Reading a Nanobody Interface One Mutation at a Time

A lysine stands out on the target surface studied here: it sits on a helix among greasy neighbors, so it offers a binder both a positive charge and a long hydrocarbon stem. The target is an Arm DNA-binding domain-containing protein from Flavobacteriaceae, and the binder is a nanobody, a single antibody domain that makes contact mainly through three loops, CDR1, CDR2 and CDR3. The structures are modelled, and the binding changes reported are a computer model's predictions, not observations.

Target sequence: MNKHKIRVLFVIALNRIKKNNQAPIYCRITYNKKRKKFSTGIFINPDDWNSKQQIAKPPNKYKNLNTQLSLISQKINEAFLMLQILPNG

Starting nanobody sequence: QVQLVESGGGLVQPGGSLRLSCAASGSNAVISTMGWYRQAPGKQRELVAHIAYFGNTDYADSVKGRFTISRDNAKNTVYLQMNSLKPEDTAVYYCNENALYRLSSPSGPFKETDSWGQGTQVTVSS

A model of the two together, with the target as the first chain:
């Protein structure tokens, strides 16, 4: 049984920006004060990223990208919930 | 332990085609990005193409229009279709997976990995 909550945050790696002004988005997971980070494989112009709201703007331009980020977060949270409800775990 | 197994390399004439495959055995990733890198003798390893879990792709400029990356999430397999091959495509091609795995452990629910295959040789020569 996991006693702590997880937090999922998307972060932009400005130090890895490509020549076409596309920066990679990483997914950072925090659990029990420890952080893990992996590449989403998704890129965005940093000027279009709102880190506070965790969304790419404008929403009409980025509907597909924002949906993919939401699905990533959903998969991670669902995998975590399964650990909490499984009889053997 | 995740193992990445590449296949499909070989010797081919200029203008020919090859299809590389890479299977991630022994794993059930929650989410992953997979890709292909290549390294020619005396050069640094460079990105060829990568594909996000939900299908977004990115390609090196040198291969755009000639190479196509795809994935089969049910098989945990990534593919690289290489058309119109040139001598400068000669290299060892490496599969890469950057993934998050569920971990049944008191130490935490997830493990992140950055895994690499052994490489497969592609040689384009007359």
């Amino acid at each position: 049984m996991n006693k702590h909550k997880i937090r999922v945050l998307f972060v932009i790696a400005l130090n890895r920006i490509k020549k076409n002004n596309q920066a990679p988005i990483y997914c950072r997971i925090t659990y029990n004060k420890k952080r893990k980070k992996f590449s989403t494989g998704i890129f965005i112009n940093p000027d279009d990223w709102n880190s506070k709201q965790q969304i790419a703007k404008p929403p009409n331009k980025y509907k597909n990208l924002n949906t993919q980020l939401s699905l990533i977060s959903q998969k991670i949270n669902e995998a975590f919930l399964m650990l909490q409800i499984l009889p053997n775990g | 332990q995740v193992q990445l197994v590449e296949s499909g390399g070989g010797l081919v004439q200029p203008g020919g085609s090859l299809r590389l495959s890479c299977a991630a055995s022994g794993s059930n990733a929650v989410i992953s990005t997979m890709g292909w890198y290549r390294q020619a003798p005396g050069k640094q390893r460079e990105l060829v193409a990568h594909i996000a879990y939900f299908g977004n792709t990115d390609y090196a400029d040198s291969v755009k229009g000639r190479f196509t990356i795809s994935r089969d999430n049910a098989k945990n397999t990534v593919y690289l279709q290489m058309n119109s091959l040139k001598p400068e495509d000669t290299a060892v091609y490496y599969c890469n997976e950057n993934a998050l795995y569920r971990l049944s452990s008191p130490s935490g629910p997830f493990k992140e990995t950055d895994s690499w295959g052994q490489g497969t040789q592609v040689t384009v020569s007359s």

Numbering runs straight along each chain, with no antibody numbering scheme. The lysine is target Lys75. Around it on the helices lie Gln68, Leu71, Ile72, Ile76, Ala79 and Leu83. Beside them runs a strand surface with Ile29, Tyr31, Lys36 and Phe38, ending in a loop at Thr40 and Gly41. In the starting model, binder Val30, Ile31 and Tyr53 all lie against Lys75, Thr33 reaches the Thr40 loop, and Leu100 and Phe110 cover greasy residues between strand and helix. Each mutant below is compared with the parent sequence, meaning the best design so far.

Is the Y53E+T113Y mutant worth synthesizing if the goal is tighter predicted binding? Position 53 is in CDR2 and position 113 is late in CDR3.
Result: Yes, likely worth it; binding is predicted to improve, and both mutations enter the parent sequence. Tyr53 rests against target Lys75, whereas Glu53 forms a salt bridge with it. Position 113 has no lasting target contact before or after. Elsewhere, Glu112 loses its salt bridge with Lys36, while Phe110 gains a backbone hydrogen bond to that lysine. Opposite charges at position 53 may help, but the pair is not separated.

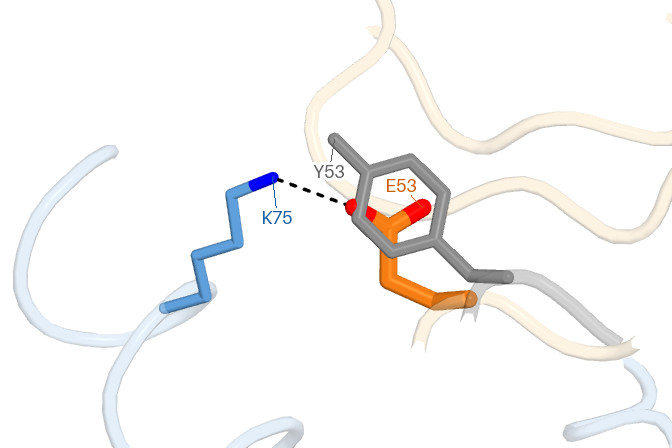
Close-up of Y53E with target Lys75; the old side chain is gray, the new one orange and the target blue. Dashes in these pictures mark polar contacts in a single prediction; a bond that most other predictions lack is treated as absent in the text.

Does the T33V+E53D mutant retain less predicted affinity for the target than the parent sequence? Position 33 is in CDR1, facing the Thr40 loop.
Result: Yes, it is predicted to retain less, and the parent sequence stays. Thr33's side chain hydrogen-bonds to the backbone of target Thr40 and lies against Gly41; Val33 only grazes Ser39, Thr40 and Gly41. Asp53 keeps the salt bridge with Lys75. The looser contact at position 33 is a plausible cause, though two mutations change together.

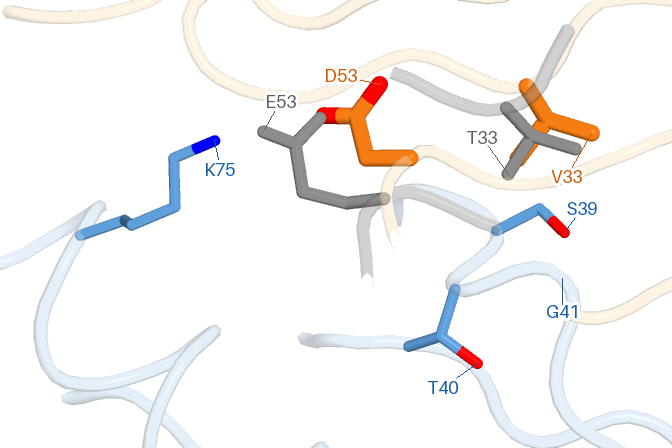
Close-up of T33V+E53D with target Ser39, Thr40, Gly41 and Lys75.

Is this nanobody predicted to be a worse binder after T33G than the parent sequence is?
Result: Yes, it is predicted to bind far worse, and the mutation is dropped. Thr33 gives a hydrogen bond to the backbone of target Thr40 and contact with Gly41. With Gly33 the model settles on no reliable arrangement, so there are no new contacts to read. Glycine has no side chain to supply either interaction, which probably contributes.

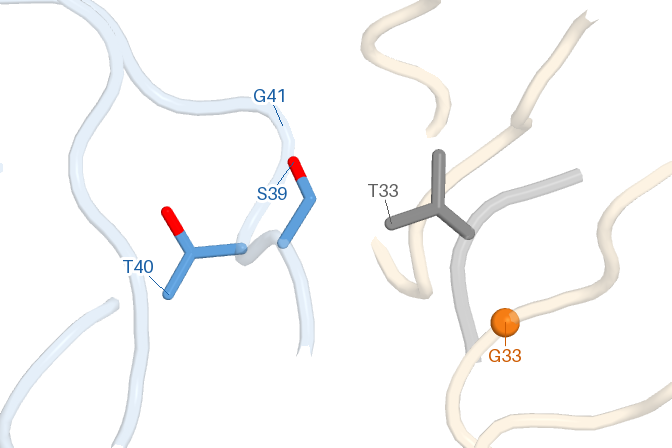
Close-up of T33G with target Ser39, Thr40 and Gly41.

Is R102N an upgrade over the parent sequence for predicted binding? Position 102 is in CDR3, near the end of the target helix.
Result: No, it looks like a sideways move, and the parent sequence stays. Arg102 lies against target Ala79 and Leu83. Asn102 keeps Leu83 and exchanges its packing against Ala79 for a hydrogen bond to that residue's backbone. One modest contact seems to replace another, which fits the unchanged prediction.

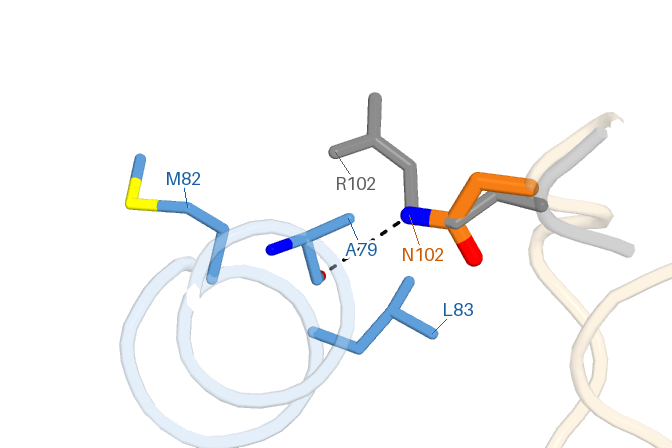
Close-up of R102N with target Ala79, Met82 and Leu83.

Is the V30G mutant worth synthesizing if the goal is tighter predicted binding? Position 30 is in CDR1, over the target helix.
Result: No, it probably binds far worse, and the parent sequence stays. Val30 nestles against target Lys75, Ile76 and Ala79, and its backbone hydrogen-bonds to Lys75. The model finds no dependable placement for the Gly30 mutant. Losing a greasy side chain from a largely greasy patch is a likely part of the reason.

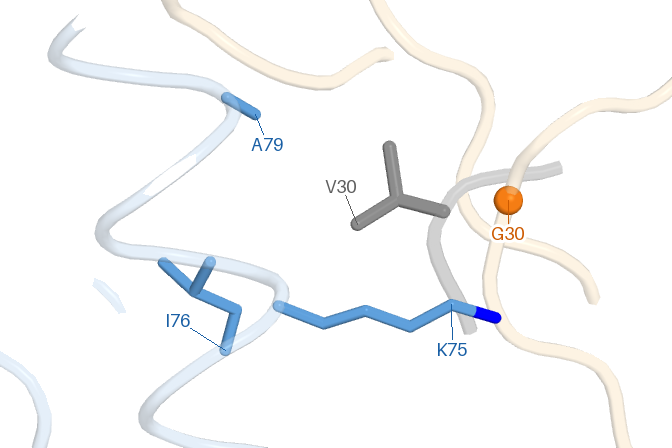
Close-up of V30G with target Lys75, Ile76 and Ala79.

Does the I31N+P106R mutant retain less predicted affinity than the parent sequence? Position 31 is in CDR1 and position 106 is in CDR3.
Result: Yes, it is predicted to retain far less, and neither mutation is kept. Ile31 covers target Phe38, Ile72 and Lys75, while Asn31 keeps only Phe38. At position 106, Pro has a slight brush with Lys34 and Arg has one with Tyr31. Binder Asn56, Asp58 and Leu100 also lose contacts. Polar asparagine probably suits this greasy spot less well, but the drop cannot be assigned to one mutation.

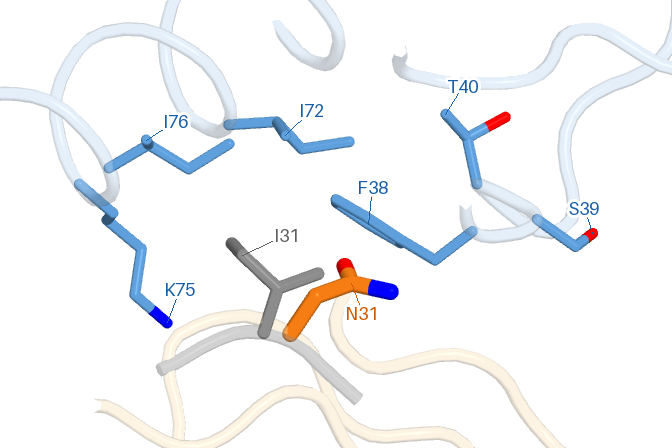
Close-up of I31N with target Phe38, Ser39, Thr40, Ile72, Lys75 and Ile76.

Is this nanobody predicted to be a worse binder after F54M+D58N than the parent sequence is? Both positions are in CDR2.
Result: Yes, it is predicted to bind worse, and the parent sequence stays. Phe54 covers target Gln68, Leu71, Ile72 and Lys75; Met54 keeps all but Lys75. Asp58 has a salt bridge with Lys18, which Asn58 replaces with a hydrogen bond while still resting on Phe43. Neutral asparagine cannot pair charges with lysine, a possible cost, but the two mutations are not tested apart.

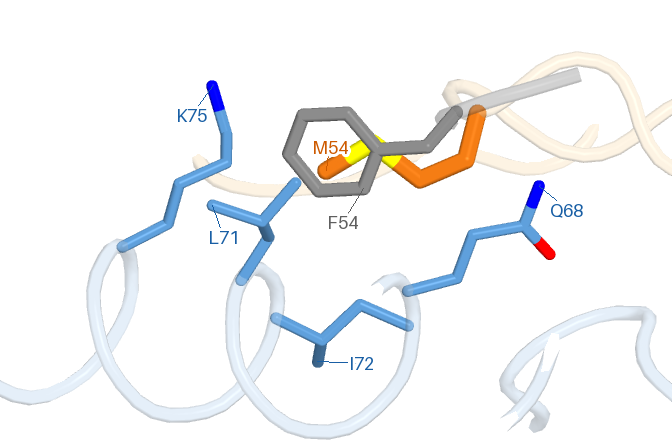
Close-up of F54M with target Gln68, Leu71, Ile72 and Lys75.

Is F110L an upgrade over the parent sequence for predicted binding? Position 110 is in CDR3, between the strand and the helix.
Result: No, it is a predicted downgrade, and Phe110 stays. Phe110 touches target Ile29, Ile76, Ala79 and Phe80, and its backbone hydrogen-bonds to Lys36. Leu110 keeps only Ile29. Leucine is greasy too, but it is smaller and lacks an aromatic ring, so it probably covers less of this surface.

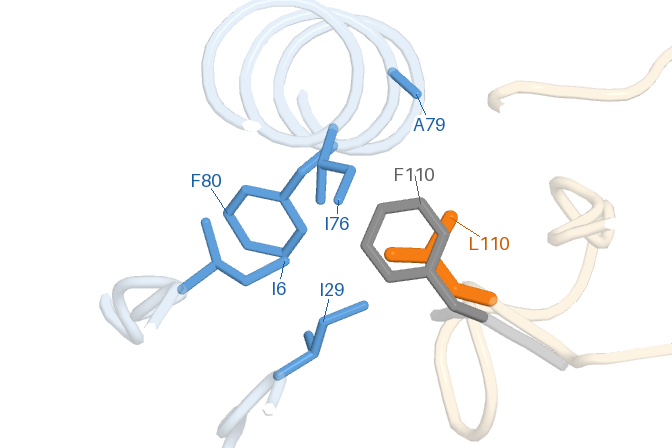
Close-up of F110L with target Ile6, Ile29, Ile76, Ala79 and Phe80.

Is the V30P mutant worth synthesizing if the goal is tighter predicted binding?
Result: No, it probably binds far worse, and Val30 remains. Pro30 keeps the backbone hydrogen bond to target Lys75 and the contact with Ala79, but loses the packing against Lys75 and Ile76. Binder Thr33 and Phe110 each lose a hydrogen bond as well. The backbone bond alone therefore seems insufficient; the missing side-chain contacts probably matter.

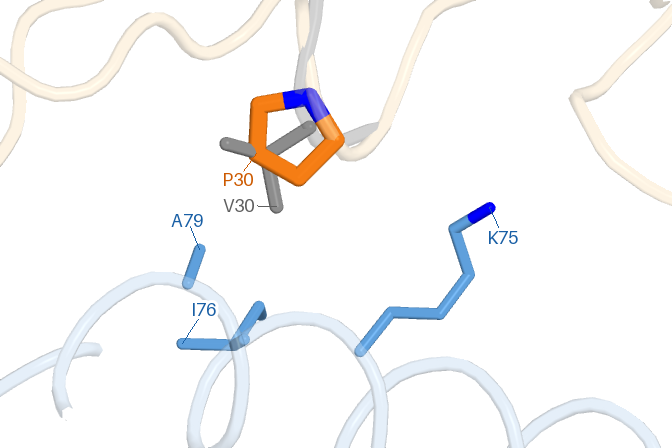
Close-up of V30P with target Lys75, Ile76 and Ala79.

Does the V30E mutant retain less predicted affinity for the target than the parent sequence?
Result: Yes, it is predicted to retain far less, and the parent sequence stays. Glu30 keeps the backbone hydrogen bond to target Lys75 and the contact with Ala79, but no longer lies against Lys75 or Ile76. No salt bridge with the lysine appears. A charged side chain is probably a poor substitute for valine beside Ile76 and Ala79.

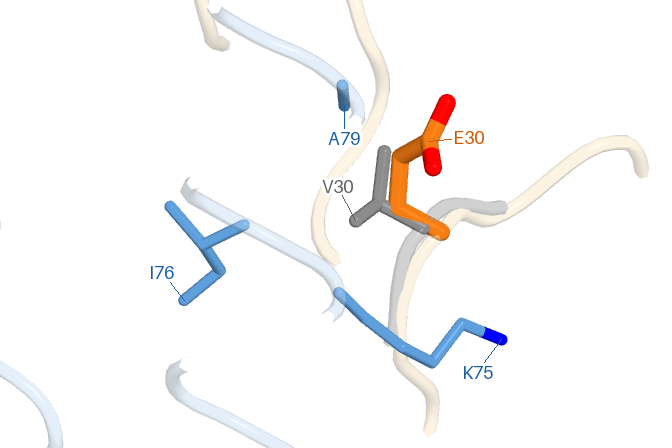
Close-up of V30E with target Lys75, Ile76 and Ala79.

Is this nanobody predicted to be a worse binder after I31W+L100F than the parent sequence is? The mutations put larger aromatic residues in CDR1 and CDR3.
Result: Yes, it is predicted to bind worse, and neither mutation is kept. Trp31 holds target Phe38 and Ile72, adds Thr40 and a hydrogen bond to the backbone of Ser39, but loses Lys75. Phe100 keeps Phe38 and gains Lys36 and Lys37, while giving up Ile29 and Ile76. Nearby, binder Thr33, Ala52 and Glu112 lose contacts. The added bulk may disturb these neighbors, though the pair hides which mutation costs more.

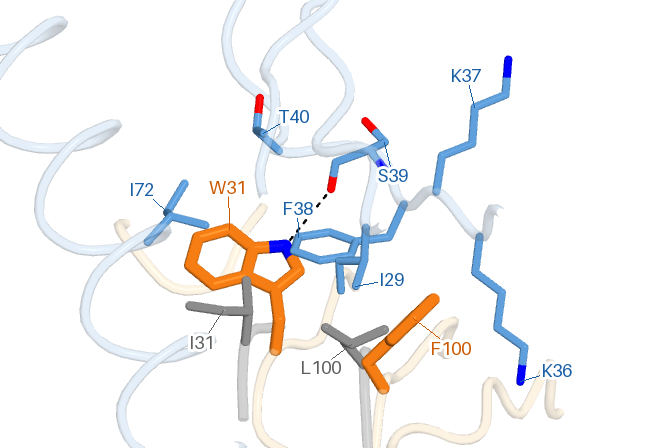
Close-up of I31W+L100F with target Ile29, Lys36, Lys37, Phe38, Ser39, Thr40 and Ile72.

Is T33V+N56S an upgrade over the parent sequence for predicted binding? Position 33 is in CDR1 and position 56 is in CDR2.
Result: Yes, it is a predicted upgrade, and both mutations join the parent sequence. Thr33's hydrogen bond to the backbone of target Thr40 disappears, but Val33 now sits firmly against Thr40 and Gly41, unlike in the earlier mutant that paired it with E53D. Ser56 keeps the backbone hydrogen bond to Gln68 and drops Asn56's contact with Ile42. Valine's greasy contact may compensate for the lost bond, but the gain belongs to the pair.

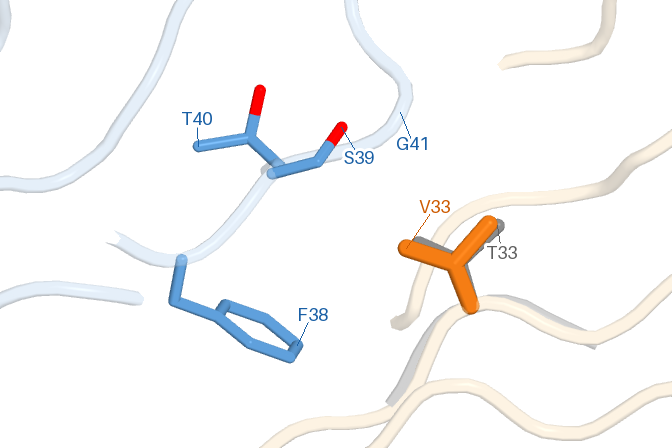
Close-up of T33V with target Phe38, Ser39, Thr40 and Gly41.

Is the G108Y mutant worth synthesizing if the goal is tighter predicted binding? Position 108 is in CDR3, above the target's strands.
Result: Yes, likely worth it; binding is predicted to improve, and Tyr108 enters the parent sequence. Gly108 has only a glancing contact with target Tyr31. Tyr108 lies against Ile29, Tyr31, Lys34, Lys36 and Phe38, and its side chain hydrogen-bonds to the backbone of Ile29. Binder Ile31, Leu100 and Phe110 each give up a contact. A large aromatic side chain that can also hydrogen-bond probably explains the gain, and here the mutation stands alone.

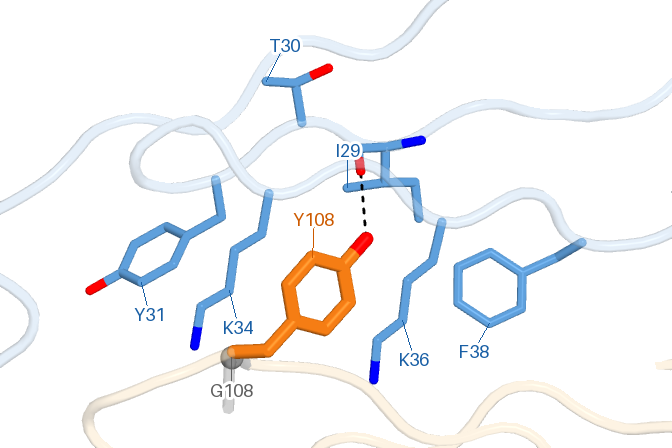
Close-up of G108Y with target Ile29, Thr30, Tyr31, Lys34, Lys36 and Phe38.

Does the L100Y+Y108T mutant retain less predicted affinity than the parent sequence? Both positions are in CDR3.
Result: Yes, it is predicted to retain far less, and the parent sequence stays. Thr108 loses every contact Tyr108 makes with the target strands. Tyr100 keeps target Phe38 and gains Ile29, but loses Ile76. Threonine is probably too small to replace tyrosine here, although the change at position 100 may also contribute.

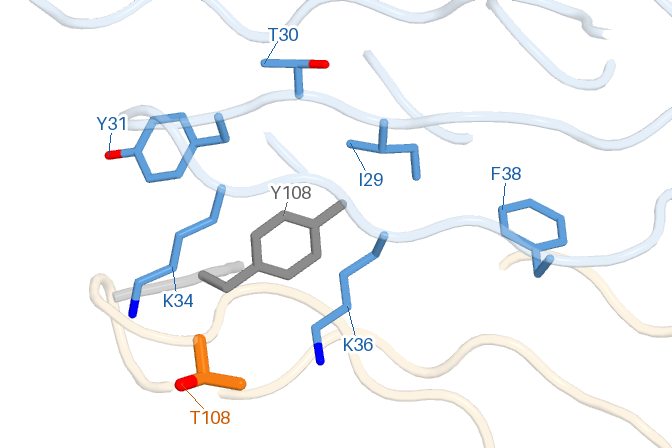
Close-up of Y108T with target Ile29, Thr30, Tyr31, Lys34, Lys36 and Phe38.

Is this nanobody predicted to be a worse binder after L103Y than the parent sequence is? Position 103 is in CDR3, at the edge of the interface.
Result: No, it is predicted to bind about the same, and Leu103 stays. Both Leu103 and Tyr103 have only a faint contact with target Leu83. A side chain this lightly engaged probably has little influence on binding, whatever its size.

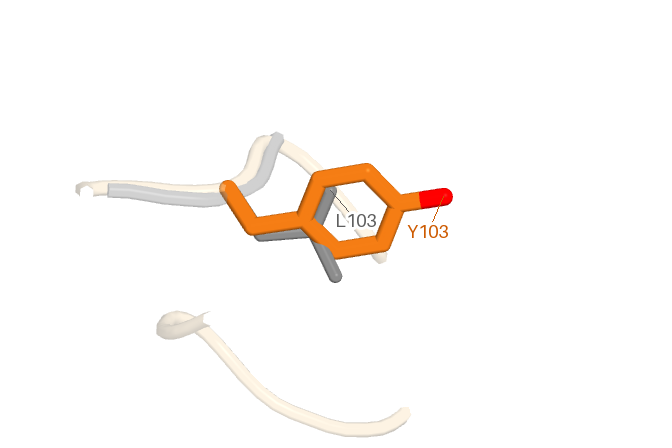
Close-up of L103Y, with no target residue close enough to be drawn.

Is V33P+Y108I an upgrade over the parent sequence for predicted binding?
Result: No, it is a large predicted downgrade, and neither mutation is kept. In the parent sequence, Val33 holds target Thr40 and Gly41, while Tyr108 spans the strands from Ile29 to Phe38. The model gives no trustworthy position for this mutant, so its contacts cannot be compared. Isoleucine lacks tyrosine's ring and hydroxyl, a possible part of the loss, but proline at position 33 may matter as much.

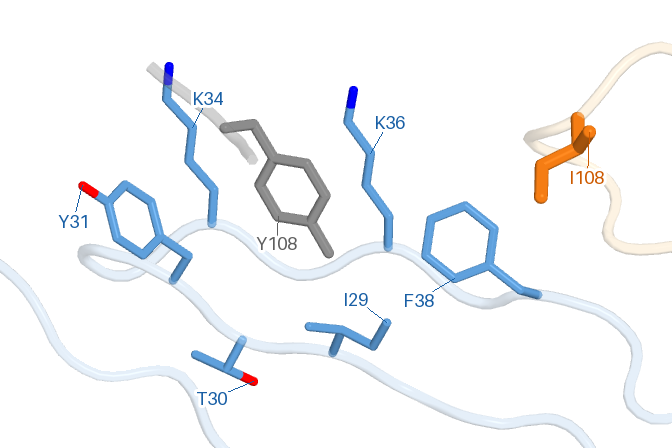
Close-up of Y108I, with the mutant laid onto the earlier design's pose, and target Ile29, Thr30, Tyr31, Lys34, Lys36 and Phe38.

Is the I31M+E53Y mutant worth synthesizing if the goal is tighter predicted binding?
Result: Probably not; predicted binding looks unchanged, and the parent sequence stays. Met31 keeps target Ile72 and exchanges Lys75 for Ile76. Tyr53 rests against Lys75 instead of forming Glu53's salt bridge. Binder Val30 loses its backbone hydrogen bond to Lys75 and its contact with Ile76, and Phe54 lets go of Lys75. These losses would suggest weaker predicted binding, so the contacts do not explain the tie.

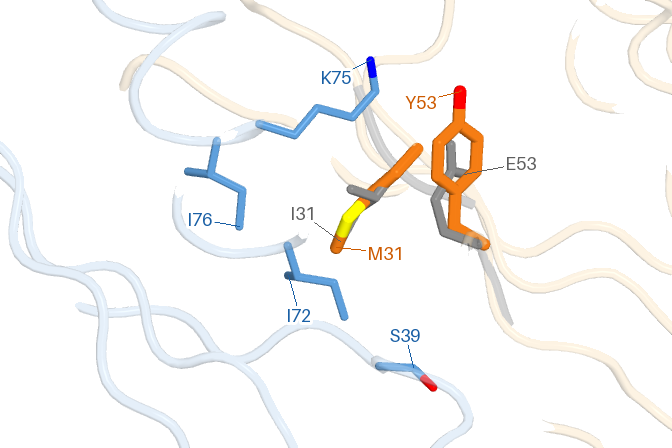
Close-up of I31M+E53Y with target Ser39, Ile72, Lys75 and Ile76.

Does the S56L+F110P mutant retain less predicted affinity for the target than the parent sequence?
Result: Yes, it is predicted to retain far less, and the parent sequence stays. The nanobody shifts on the target. Leu56 loses Ser56's backbone hydrogen bond to target Gln68 and only skims Tyr31, while Pro110 has none of Phe110's contacts with Ile29, Ile76 and Phe80. Binder Val30, Ala52 and Asp58 lose contacts too. Losing the large aromatic ring at position 110 probably hurts, but the mutations are not separated.

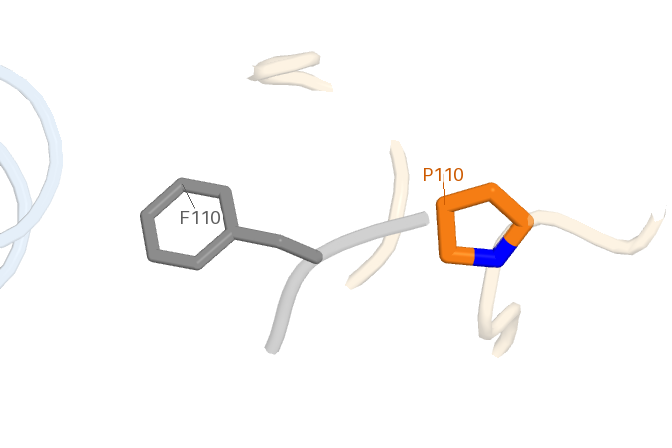
Close-up of F110P, with the old binder laid onto the new pose and no target residue close enough to be drawn.

Is this nanobody predicted to be a worse binder after H50L+S56D than the parent sequence is? Both positions are in CDR2.
Result: Yes, it is predicted to bind far worse, and neither mutation is kept. Leu50 still rests on target Phe43, as His50 does. Asp56 loses the backbone hydrogen bond to Gln68 and hardly meets that residue. Binder Ala52 gives up Gly41, and Tyr108 gives up Phe38. These changes agree with the direction of the prediction but do not fully explain so large a drop.

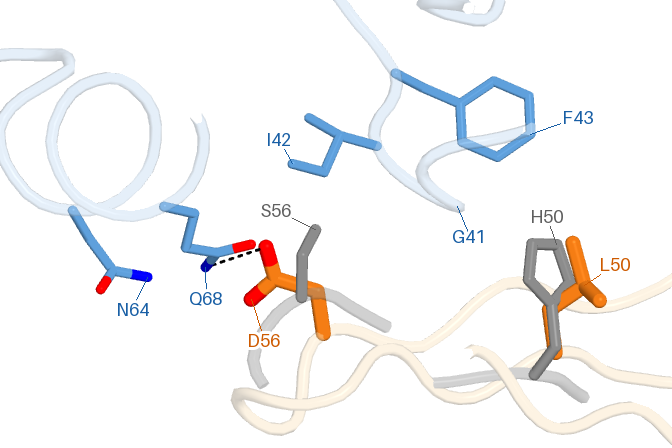
Close-up of H50L+S56D with target Gly41, Ile42, Phe43, Asn64 and Gln68.

The best design overall is the parent sequence carrying Y53E, T113Y, T33V, N56S and G108Y. It is predicted to bind far better than the starting nanobody, and its modelled interface is a confident one.

Final nanobody sequence: QVQLVESGGGLVQPGGSLRLSCAASGSNAVISVMGWYRQAPGKQRELVAHIAEFGSTDYADSVKGRFTISRDNAKNTVYLQMNSLKPEDTAVYYCNENALYRLSSPSYPFKEYDSWGQGTQVTVSS

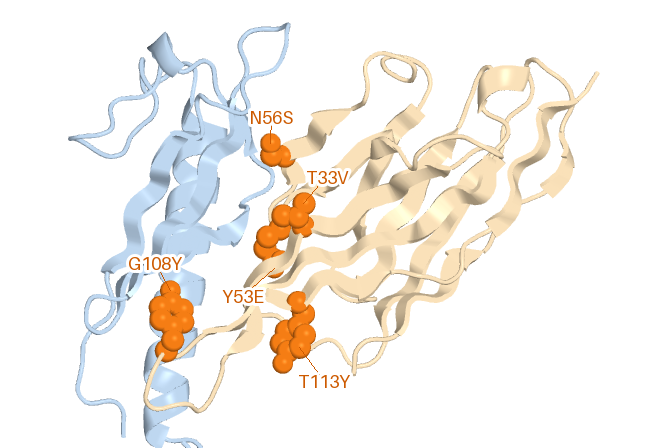
The whole final complex, with the target pale blue, the nanobody pale orange and the side chains that differ from the start shown as orange spheres.

Taken together, the predictions favor a binder that covers the target's greasy helix and strand surface while answering its lysines. The clearest lesson is at position 30: valine is favored against Lys75, Ile76 and Ala79, and glycine, proline and glutamate each look far worse on their own. Position 108 favors tyrosine, which gains on its own across the strands; threonine and isoleucine fare badly there, though each arrives with a second mutation. Position 110 favors phenylalanine: leucine alone is worse, and proline belongs to a much worse pair.

Other positions call for more caution. At position 33, a side chain that settles against Thr40 and Gly41 seems useful. Glycine alone is strongly disfavored, while valine appears in one better pair and one worse one. Position 53 can meet Lys75 through glutamate's charge or tyrosine's ring, and the predictions do not clearly separate the two. Positions 31 and 100 appear to suit medium-sized greasy residues, and Ser56 and Asp58 are sensible to keep, but these hints come only from paired mutations. Positions 102 and 103 tolerate the single changes tried, so they may offer room for other design needs.

For this target, then, the predictions favor keeping the greasy contacts at positions 30 and 110, spanning the strands with Tyr108, and placing negative charge where it can reach a lysine. They advise against small or charged replacements at position 30, and against assuming that a preserved hydrogen bond makes up for lost side-chain packing.